# Designing a minibinder against carbonic anhydrase

The target is a carbonic anhydrase from the Terrabacteria group.

Target sequence: MEQFHAGDLVVRPRRRLSVLTCMDSRYTAQGVLGLALGDAHIIRNAGGRVTDDAIRSLVLSAHLLGTRGCVVIHHADCGLFQVSNEAIHDRIREATGADASGIDFLPFADLEASVREDVTRLRESDLFPADYEVQGFTYDVRTGRLAPVEA

Starting binder sequence: NTLETWAEVAIRMAETDALKKYIELIYFKIVEKVSDPDRQVELLSKFLDGYYDTLDANGDEEPTEKQIKKIYDSVAALI

The two are predicted to dock like this:
Amino acid sequence: MEQFHAGDLVVRPRRRLSVLTCMDSRYTAQGVLGLALGDAHIIRNAGGRVTDDAIRSLVLSAHLLGTRGCVVIHHADCGLFQVSNEAIHDRIREATGADASGIDFLPFADLEASVREDVTRLRESDLFPADYEVQGFTYDVRTGRLAPVEA
Amino acid sequence: NTLETWAEVAIRMAETDALKKYIELIYFKIVEKVSDPDRQVELLSKFLDGYYDTLDANGDEEPTEKQIKKIYDSVAALI
Repeated sequence: MEQFHAGDLVVRPRRRLSVLTCMDSRYTAQGVLGLALGDAHIIRNAGGRVTDDAIRSLVLSAHLLGTRGCVVIHHADCGLFQVSNEAIHDRIREATGADASGIDFLPFADLEASVREDVTRLRESDLFPADYEVQGFTYDVRTGRLAPVEA
Repeated sequence: NTLETWAEVAIRMAETDALKKYIELIYFKIVEKVSDPDRQVELLSKFLDGYYDTLDANGDEEPTEKQIKKIYDSVAALI
């Protein structure tokens, strides 16, 4: 690790950028995009999905902390890839007895389609600045390769 | 390809044609002269850091093309 300089950073992301990606422990946005501390807001959740809370965070990032764009990154070796809501609900019930049937865990069967869906959801939102840029990628954890997804 | 990805992100976010022009220029100079992927990303990052540091110093006023060119020249000299 290069010398620690986080004490000199300002709260606004230097690159005016947010990253939304999966919480998978095998990679970081910094490792994938070559970003340094302070460069971007990093938002991670299960699957890197555009949830209501992801939108809340990205909107505040844009309006209060000056970001002008977001990259959405999904990957195929994700626990949400090619599973169903029903399967997840059944697994929870078997393990805990709890009924999760009212929760959509946002599983996805098609990796590129999941990125297009989420990018489209952000682009169609009227909560962002007019010139807010949204871009989508798939990430292969085995090769370290990013591939753009056209939406 | 981290270099191509980050350059594309930066170009799409660029607010001016001057910035787009110089991102493309530094990208192609890096690709032409530098084969090490880590060094490639480092050089693009140095250009973008210089740009955004200047934007901050300008109080969020877009850097002039002359300012962007100065940043480009300083990074290109490292190549």

All structures and binding outcomes here are computed predictions, not measurements.

## Helix 1 and the target's strands

The starting binder is the initial template, and the first variant carries V9Y. In helix 1, V9 rests against target V71, Q135 and F137, with a backbone hydrogen bond to Q135. The prediction is that V9Y may render the binder far less potent at binding than the template. No reliable bound structure emerges, possibly because a tyrosine ring cannot fit where the compact valine meets the strands.

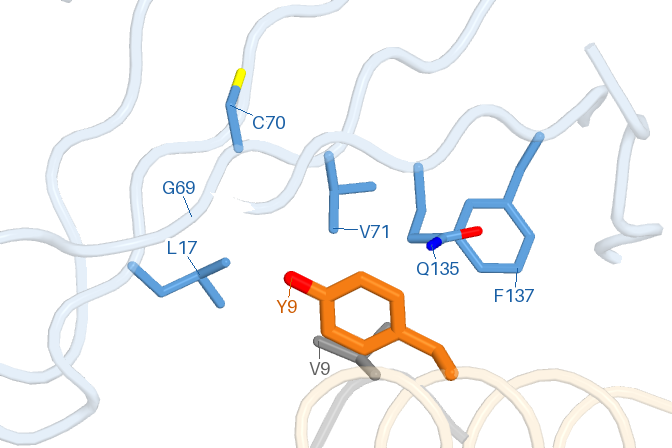
V9Y beside target V71, Q135 and F137, with the old side chain in gray, the new one in orange and target residues in blue. The close-ups each come from a single predicted structure, whose polar contacts are dashed; the discussion ignores those that don't recur across predictions.

R12Q and M13V together alter the next turn of the helix. Binder R12 touches target E133 and Q135 and forms a salt bridge with E150, while binder M13 lies against target R16, L17, R68, G69 and E133. Predicted recognition of the target is much poorer. The model cannot place this variant with confidence. Losing a charge pair or shortening a hydrophobic side chain could be responsible, but the effects cannot be separated.

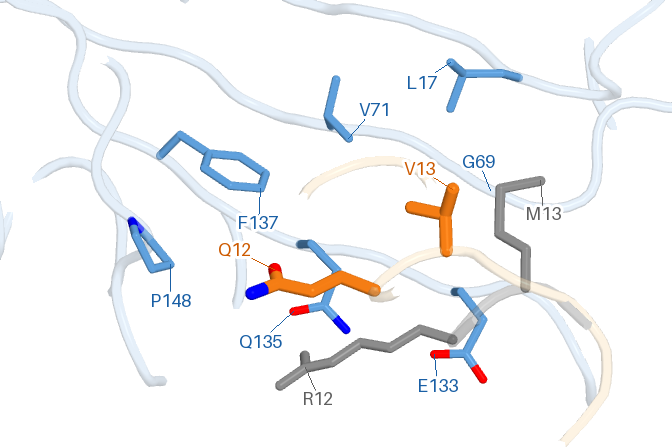
R12Q and M13V with target L17, G69, V71, E133, Q135 and F137.

## The target's loops and helical patch

D49L, in helix 3, replaces an aspartate that forms salt bridges with target R14 and R15 but sits near the like-charged target D39. The mutation is modelled as affinity-neutral, and the template stays. Leucine still lies against both arginines, and binder S45 gains a hydrogen bond to target R15. That bond and relief from repulsion may offset the lost salt bridges.

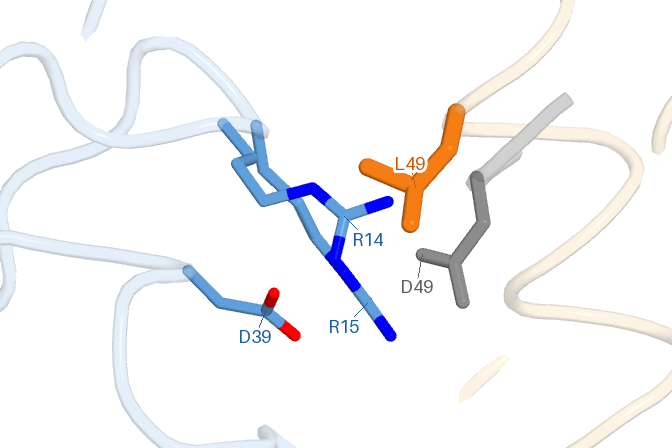
D49L with target R14, R15 and D39.

T5N changes a helix 1 threonine that touches target F137 and L146. With T5N, the binder is predicted to bind much more tightly, and this variant becomes the template. The asparagine hydrogen-bonds to the backbone of target V32, G144 and L146 and also touches R145. An amide can both donate and accept hydrogen bonds, which probably lets it tie these segments together. Elsewhere, binder E4 and E15 gain salt bridges to target R145 and R68, respectively.

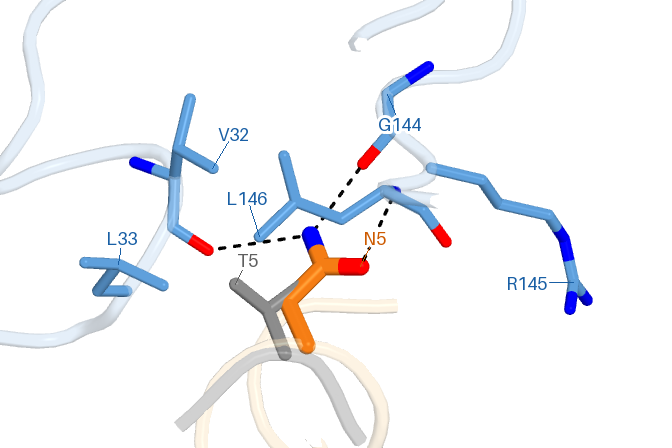
T5N with target V32, G144, R145 and L146, the old binder superimposed on the new pose.

S45N enlarges a helix 3 serine that only grazes target R15 and G34. Computed recognition is about equal to that of the template, so S45 stays. The asparagine hydrogen-bonds to target R15 and the backbone of G34, but these bonds may only repay the cost of displacing water.

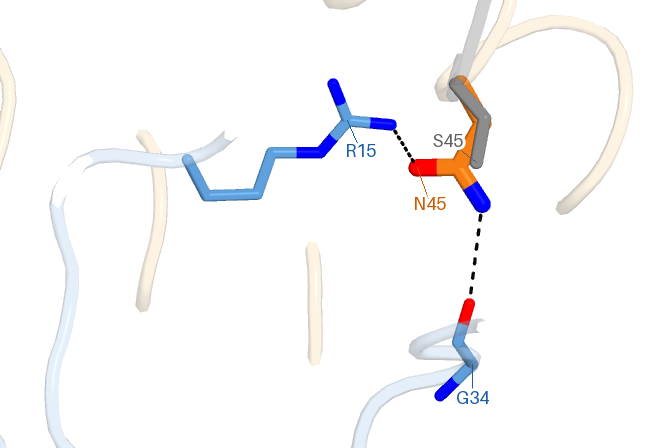
S45N with target R15 and G34.

The next variant combines N5Y and M13K. Binder N5 holds the backbone of target V32, G144 and L146, and in this template binder M13 sits against target G69, C70, V71, E133 and Q135. The pair is expected to make the binder far less potent at binding. No dependable complex is found. Tyrosine removes the bridging amide and lysine brings charge to a partly nonpolar patch, so either could be at fault.

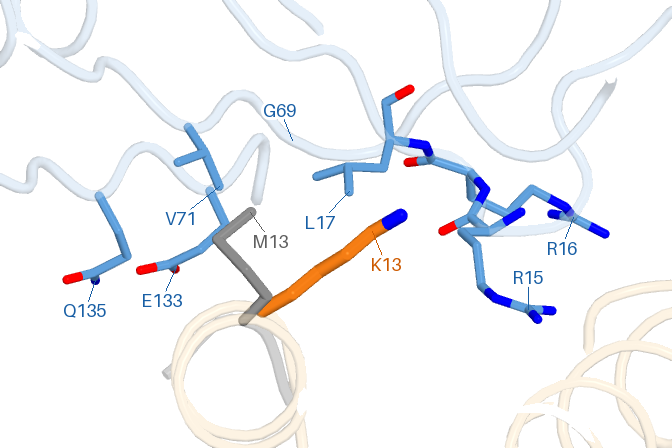
M13K with target G69, V71, E133 and Q135, the variant superimposed on the earlier design's pose.

E4H replaces the helix 1 glutamate that forms a salt bridge with target R145. Predicted recognition is intact but no better, and the template is unchanged. Histidine lies against the same arginine and hydrogen-bonds to it, while binder N1 gains contact with target G144. One polar interaction seems to stand in for another.

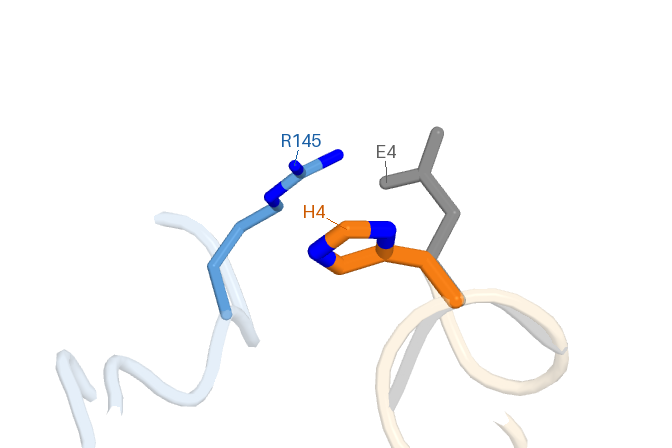
E4H with target R145.

## The binding face of helix 1

M13F puts an aromatic ring where methionine meets target G69, C70, V71, E133 and Q135. In the modelled complex, this is an affinity-reducing change. Phenylalanine keeps all those neighbors and adds target L17, so the contacts alone do not explain the loss. A rigid ring may fit less comfortably than a flexible chain.

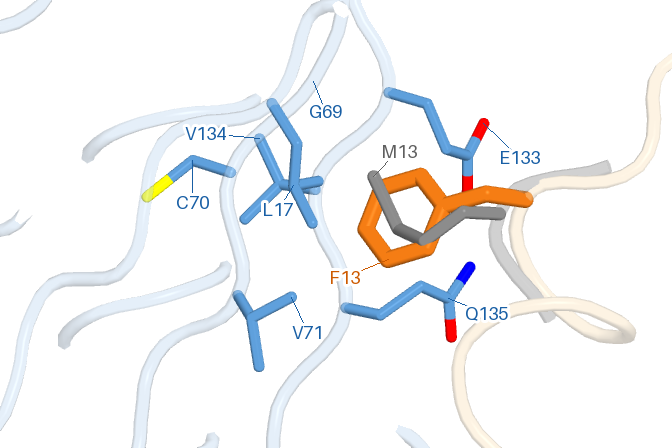
M13F with target L17, G69, C70, V71, E133 and Q135.

M13Q makes the same position polar, and comes with L48Q, at a helix 3 leucine that leans on target R15. With both mutations, the modelled binder appears to bind less tightly. Binder Q48 still touches target R15, but Q13 trades its strand packing for a hydrogen bond to that arginine's backbone. Binder W6 also loses target R15, L17 and L35. Lost packing at position 13 is a plausible cause, though neither mutation is tested alone.

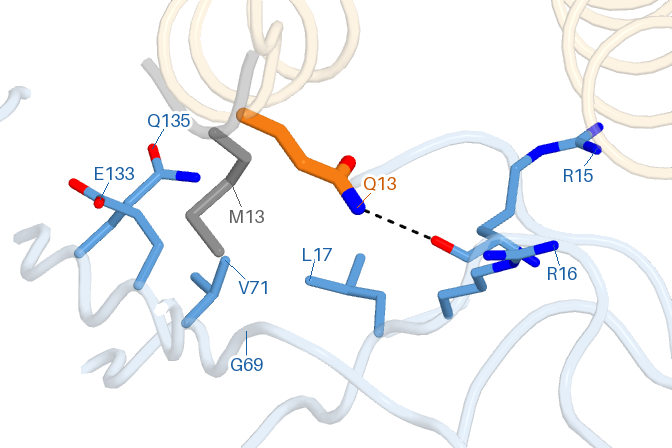
M13Q with target R15, G69, V71, E133 and Q135.

R12K and D49F change both binding helices. Binder R12 lies along target Q135, F137 and P148 and pairs with E150, while binder D49 pairs with target R14 and R15. Predicted recognition is poorer than in the template. Lysine preserves the contacts at position 12, whereas phenylalanine touches both target arginines without salt bridges. Binder Y52 and L55 lose contact with target R15 and R16, respectively. The ring may unsettle helix 3, but a cost from the lysine cannot be excluded.

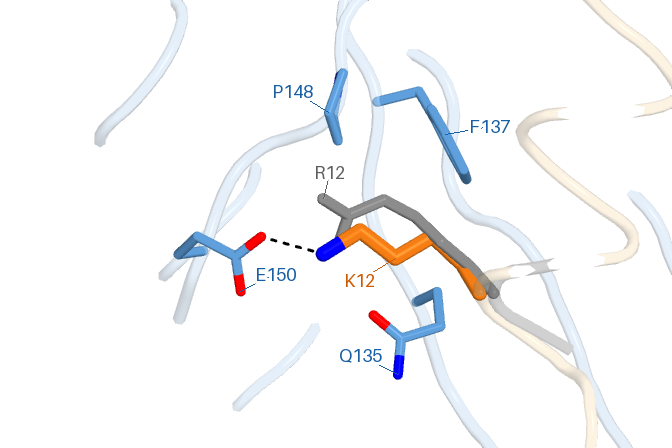
R12K with target Q135, F137, P148 and E150.

W6M slims a helix 1 tryptophan that touches target R15, L17, L33 and L35. According to the prediction, W6M may make the binder more potent at binding, and it joins T5N in the template. Methionine touches just target L33 and G34, and binder T2 and V41 lose contact with that patch. The gain is not evident from the contacts; perhaps a flexible side chain settles in with less strain than the bulky indole.

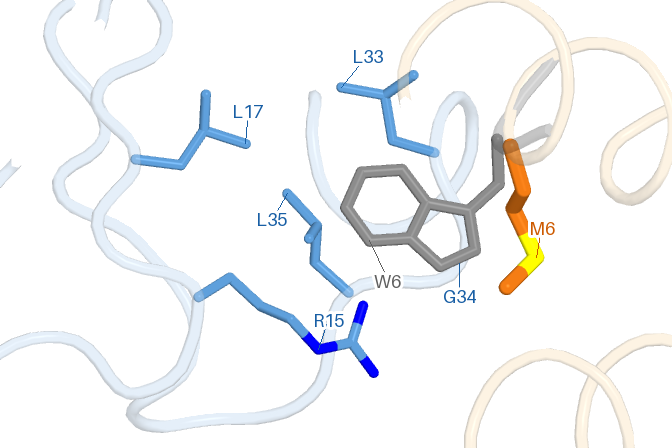
W6M with target R15, L17, L33, G34 and L35.

## Helix 3 and the target's arginine-rich loop

L48E places a negative charge where the binder's leucine rests on target R15. Computed recognition is essentially unchanged, so the template keeps L48. Glutamate maintains the contact and adds a salt bridge to that arginine. The attraction may be cancelled by the cost of stripping water from the charges.

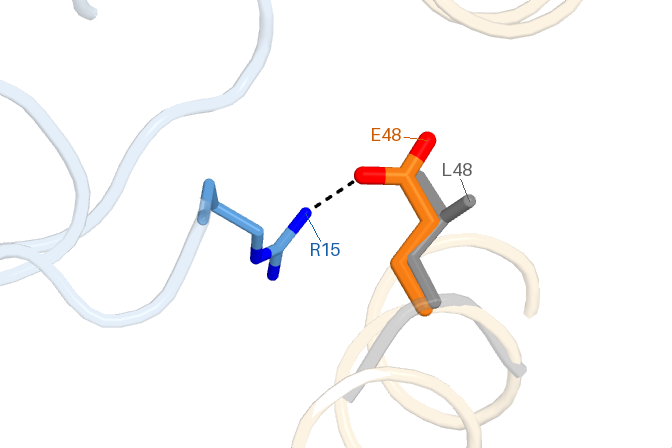
L48E with target R15.

S45Y puts a large ring in place of the serine that skims target R15 and G34. This is predicted to be a strongly affinity-reducing change. Tyrosine presses against both residues and hydrogen-bonds to the backbone of target L33, but binder M6 loses target G34 and binder L48 loses target R15. Since asparagine is tolerated here, the likely problem is bulk that displaces neighboring contacts.

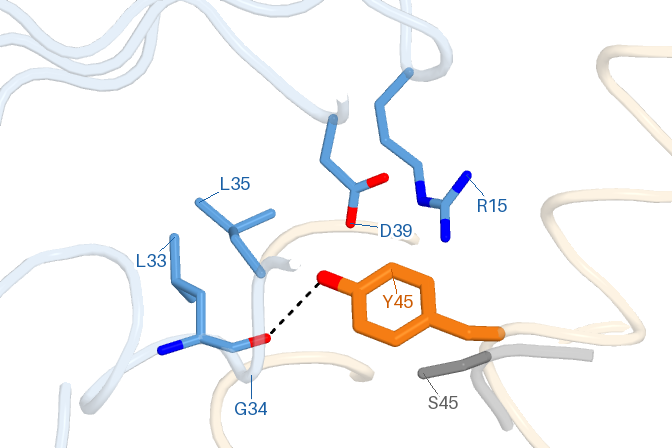
S45Y with target R15, L33, G34, L35 and D39.

Y51E and D60W come together. Binder Y51, in helix 3, only brushes target R68, while D60, in the following loop, forms salt bridges with target R12 and R16. With this pair, the binder is expected to bind less tightly. E51 finds no lasting partner, W60 simply rests on target R16, and binder L55 loses its contact with that arginine. The missing salt bridges are a reasonable explanation, although Y51E may contribute.

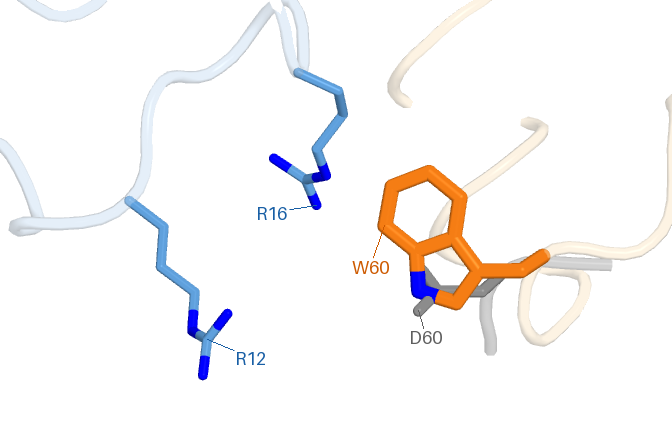
D60W with target R12 and R16.

## The C-terminal turn of helix 1 and its loop

M13N substitutes a short, polar side chain for the methionine lying on target G69, C70, V71, E133 and Q135. Modelled recognition is far poorer than in the template. Asparagine hardly reaches target L17, V71 and Q135, and binder R12 loses its packing against Q135. Taken with M13F, this suggests that the site needs nonpolar reach as well as flexibility.

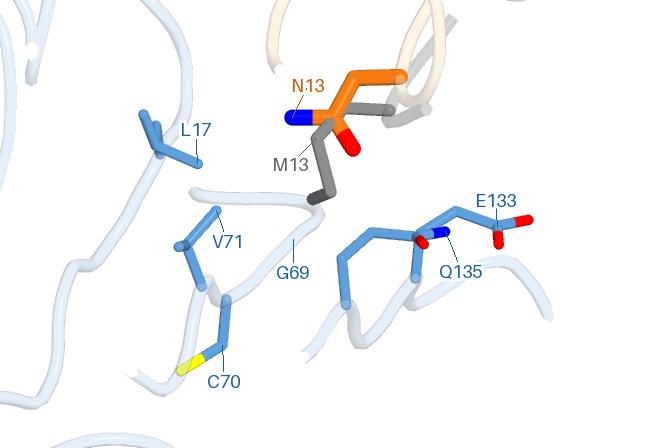
M13N with target L17, G69, C70, V71, E133 and Q135.

R12Y replaces the binder arginine that covers target Q135, F137 and P148 and pairs with E150. The mutation is predicted to leave the binder about equally potent at binding, and it is not carried forward. Tyrosine covers the same residues and hydrogen-bonds to target E150. A long side chain with a polar tip apparently serves here even without a charge.

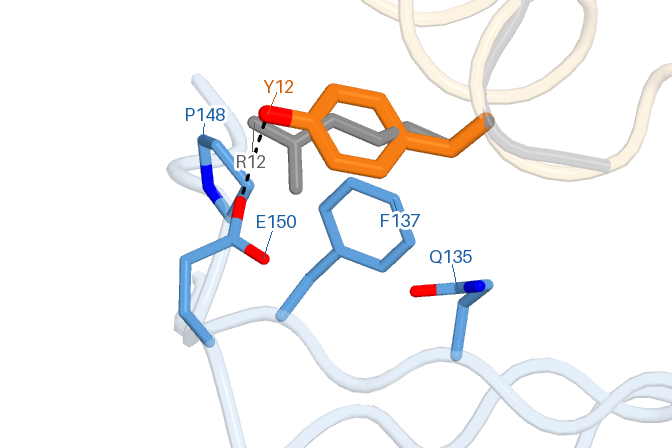
R12Y with target Q135, F137, P148 and E150.

E8L and E15R replace two binder glutamates. E8, in helix 1, touches target P148, and E15, in the loop beyond it, forms a salt bridge with target R68. Predicted recognition is better, and both mutations enter the template. Binder L8 nestles against target F137, L146 and P148, a nonpolar patch that should suit leucine. Binder R15 forms a salt bridge with target D131 and hydrogen-bonds to the backbone of R68 and D131, which may outweigh repulsion from R68. Binder R12 also gains a hydrogen bond to target Q135. Either mutation, or both, could supply the improvement.

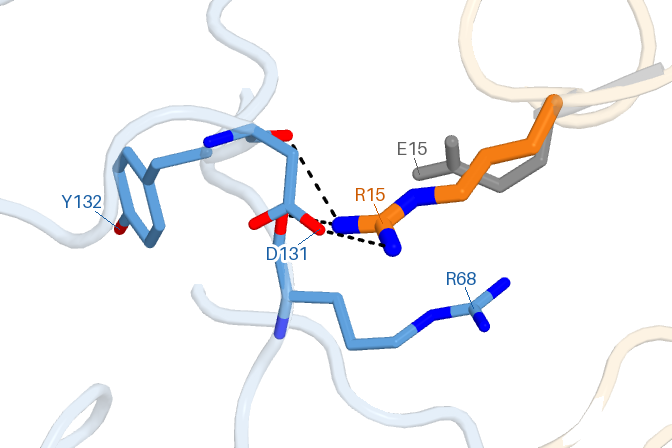
E15R with target R68, D131 and Y132.

## The whole interface

The best design overall carries T5N, W6M, E8L and E15R. It is predicted to bind far better than the starting binder, and its interface is modelled with confidence.

Final binder sequence: NTLENMALVAIRMARTDALKKYIELIYFKIVEKVSDPDRQVELLSKFLDGYYDTLDANGDEEPTEKQIKKIYDSVAALI

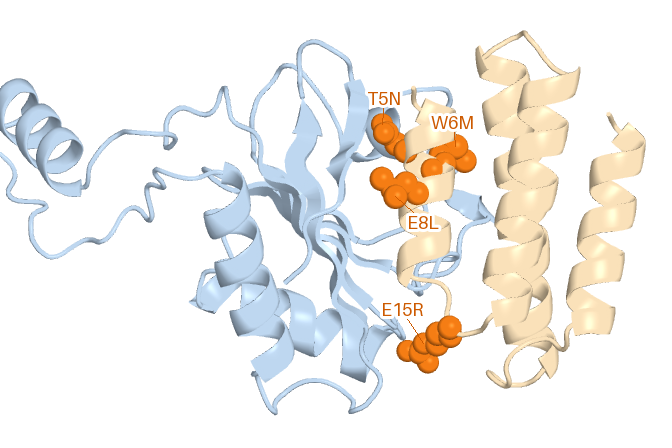
The final complex, with the target in pale blue, the binder in pale orange and side chains that differ from the start as orange spheres.

On binder helix 1, the predictions favor asparagine at position 5 to bond with the target's backbone, compact valine at 9, and flexible, nonpolar methionine at 6 and 13. Position 12 accepts arginine or tyrosine reaching to target E150. Leucine at 8, on the patch around target F137, and arginine at 15, beside target D131, are favored as a pair.

On helix 3 and the loop after it, the favored design presents D49, D53, D56 and D60 to target R14, R15 and R16. Not every salt bridge is needed, since binder positions 48 and 49 each tolerate leucine or an acidic residue. The predictions argue against tyrosine at binder positions 9 and 45, a rigid ring or short polar side chain at 13, and changing Y51 and D60 to glutamate and tryptophan together. Across this surface, they appear to reward a side chain's fit more than added contacts.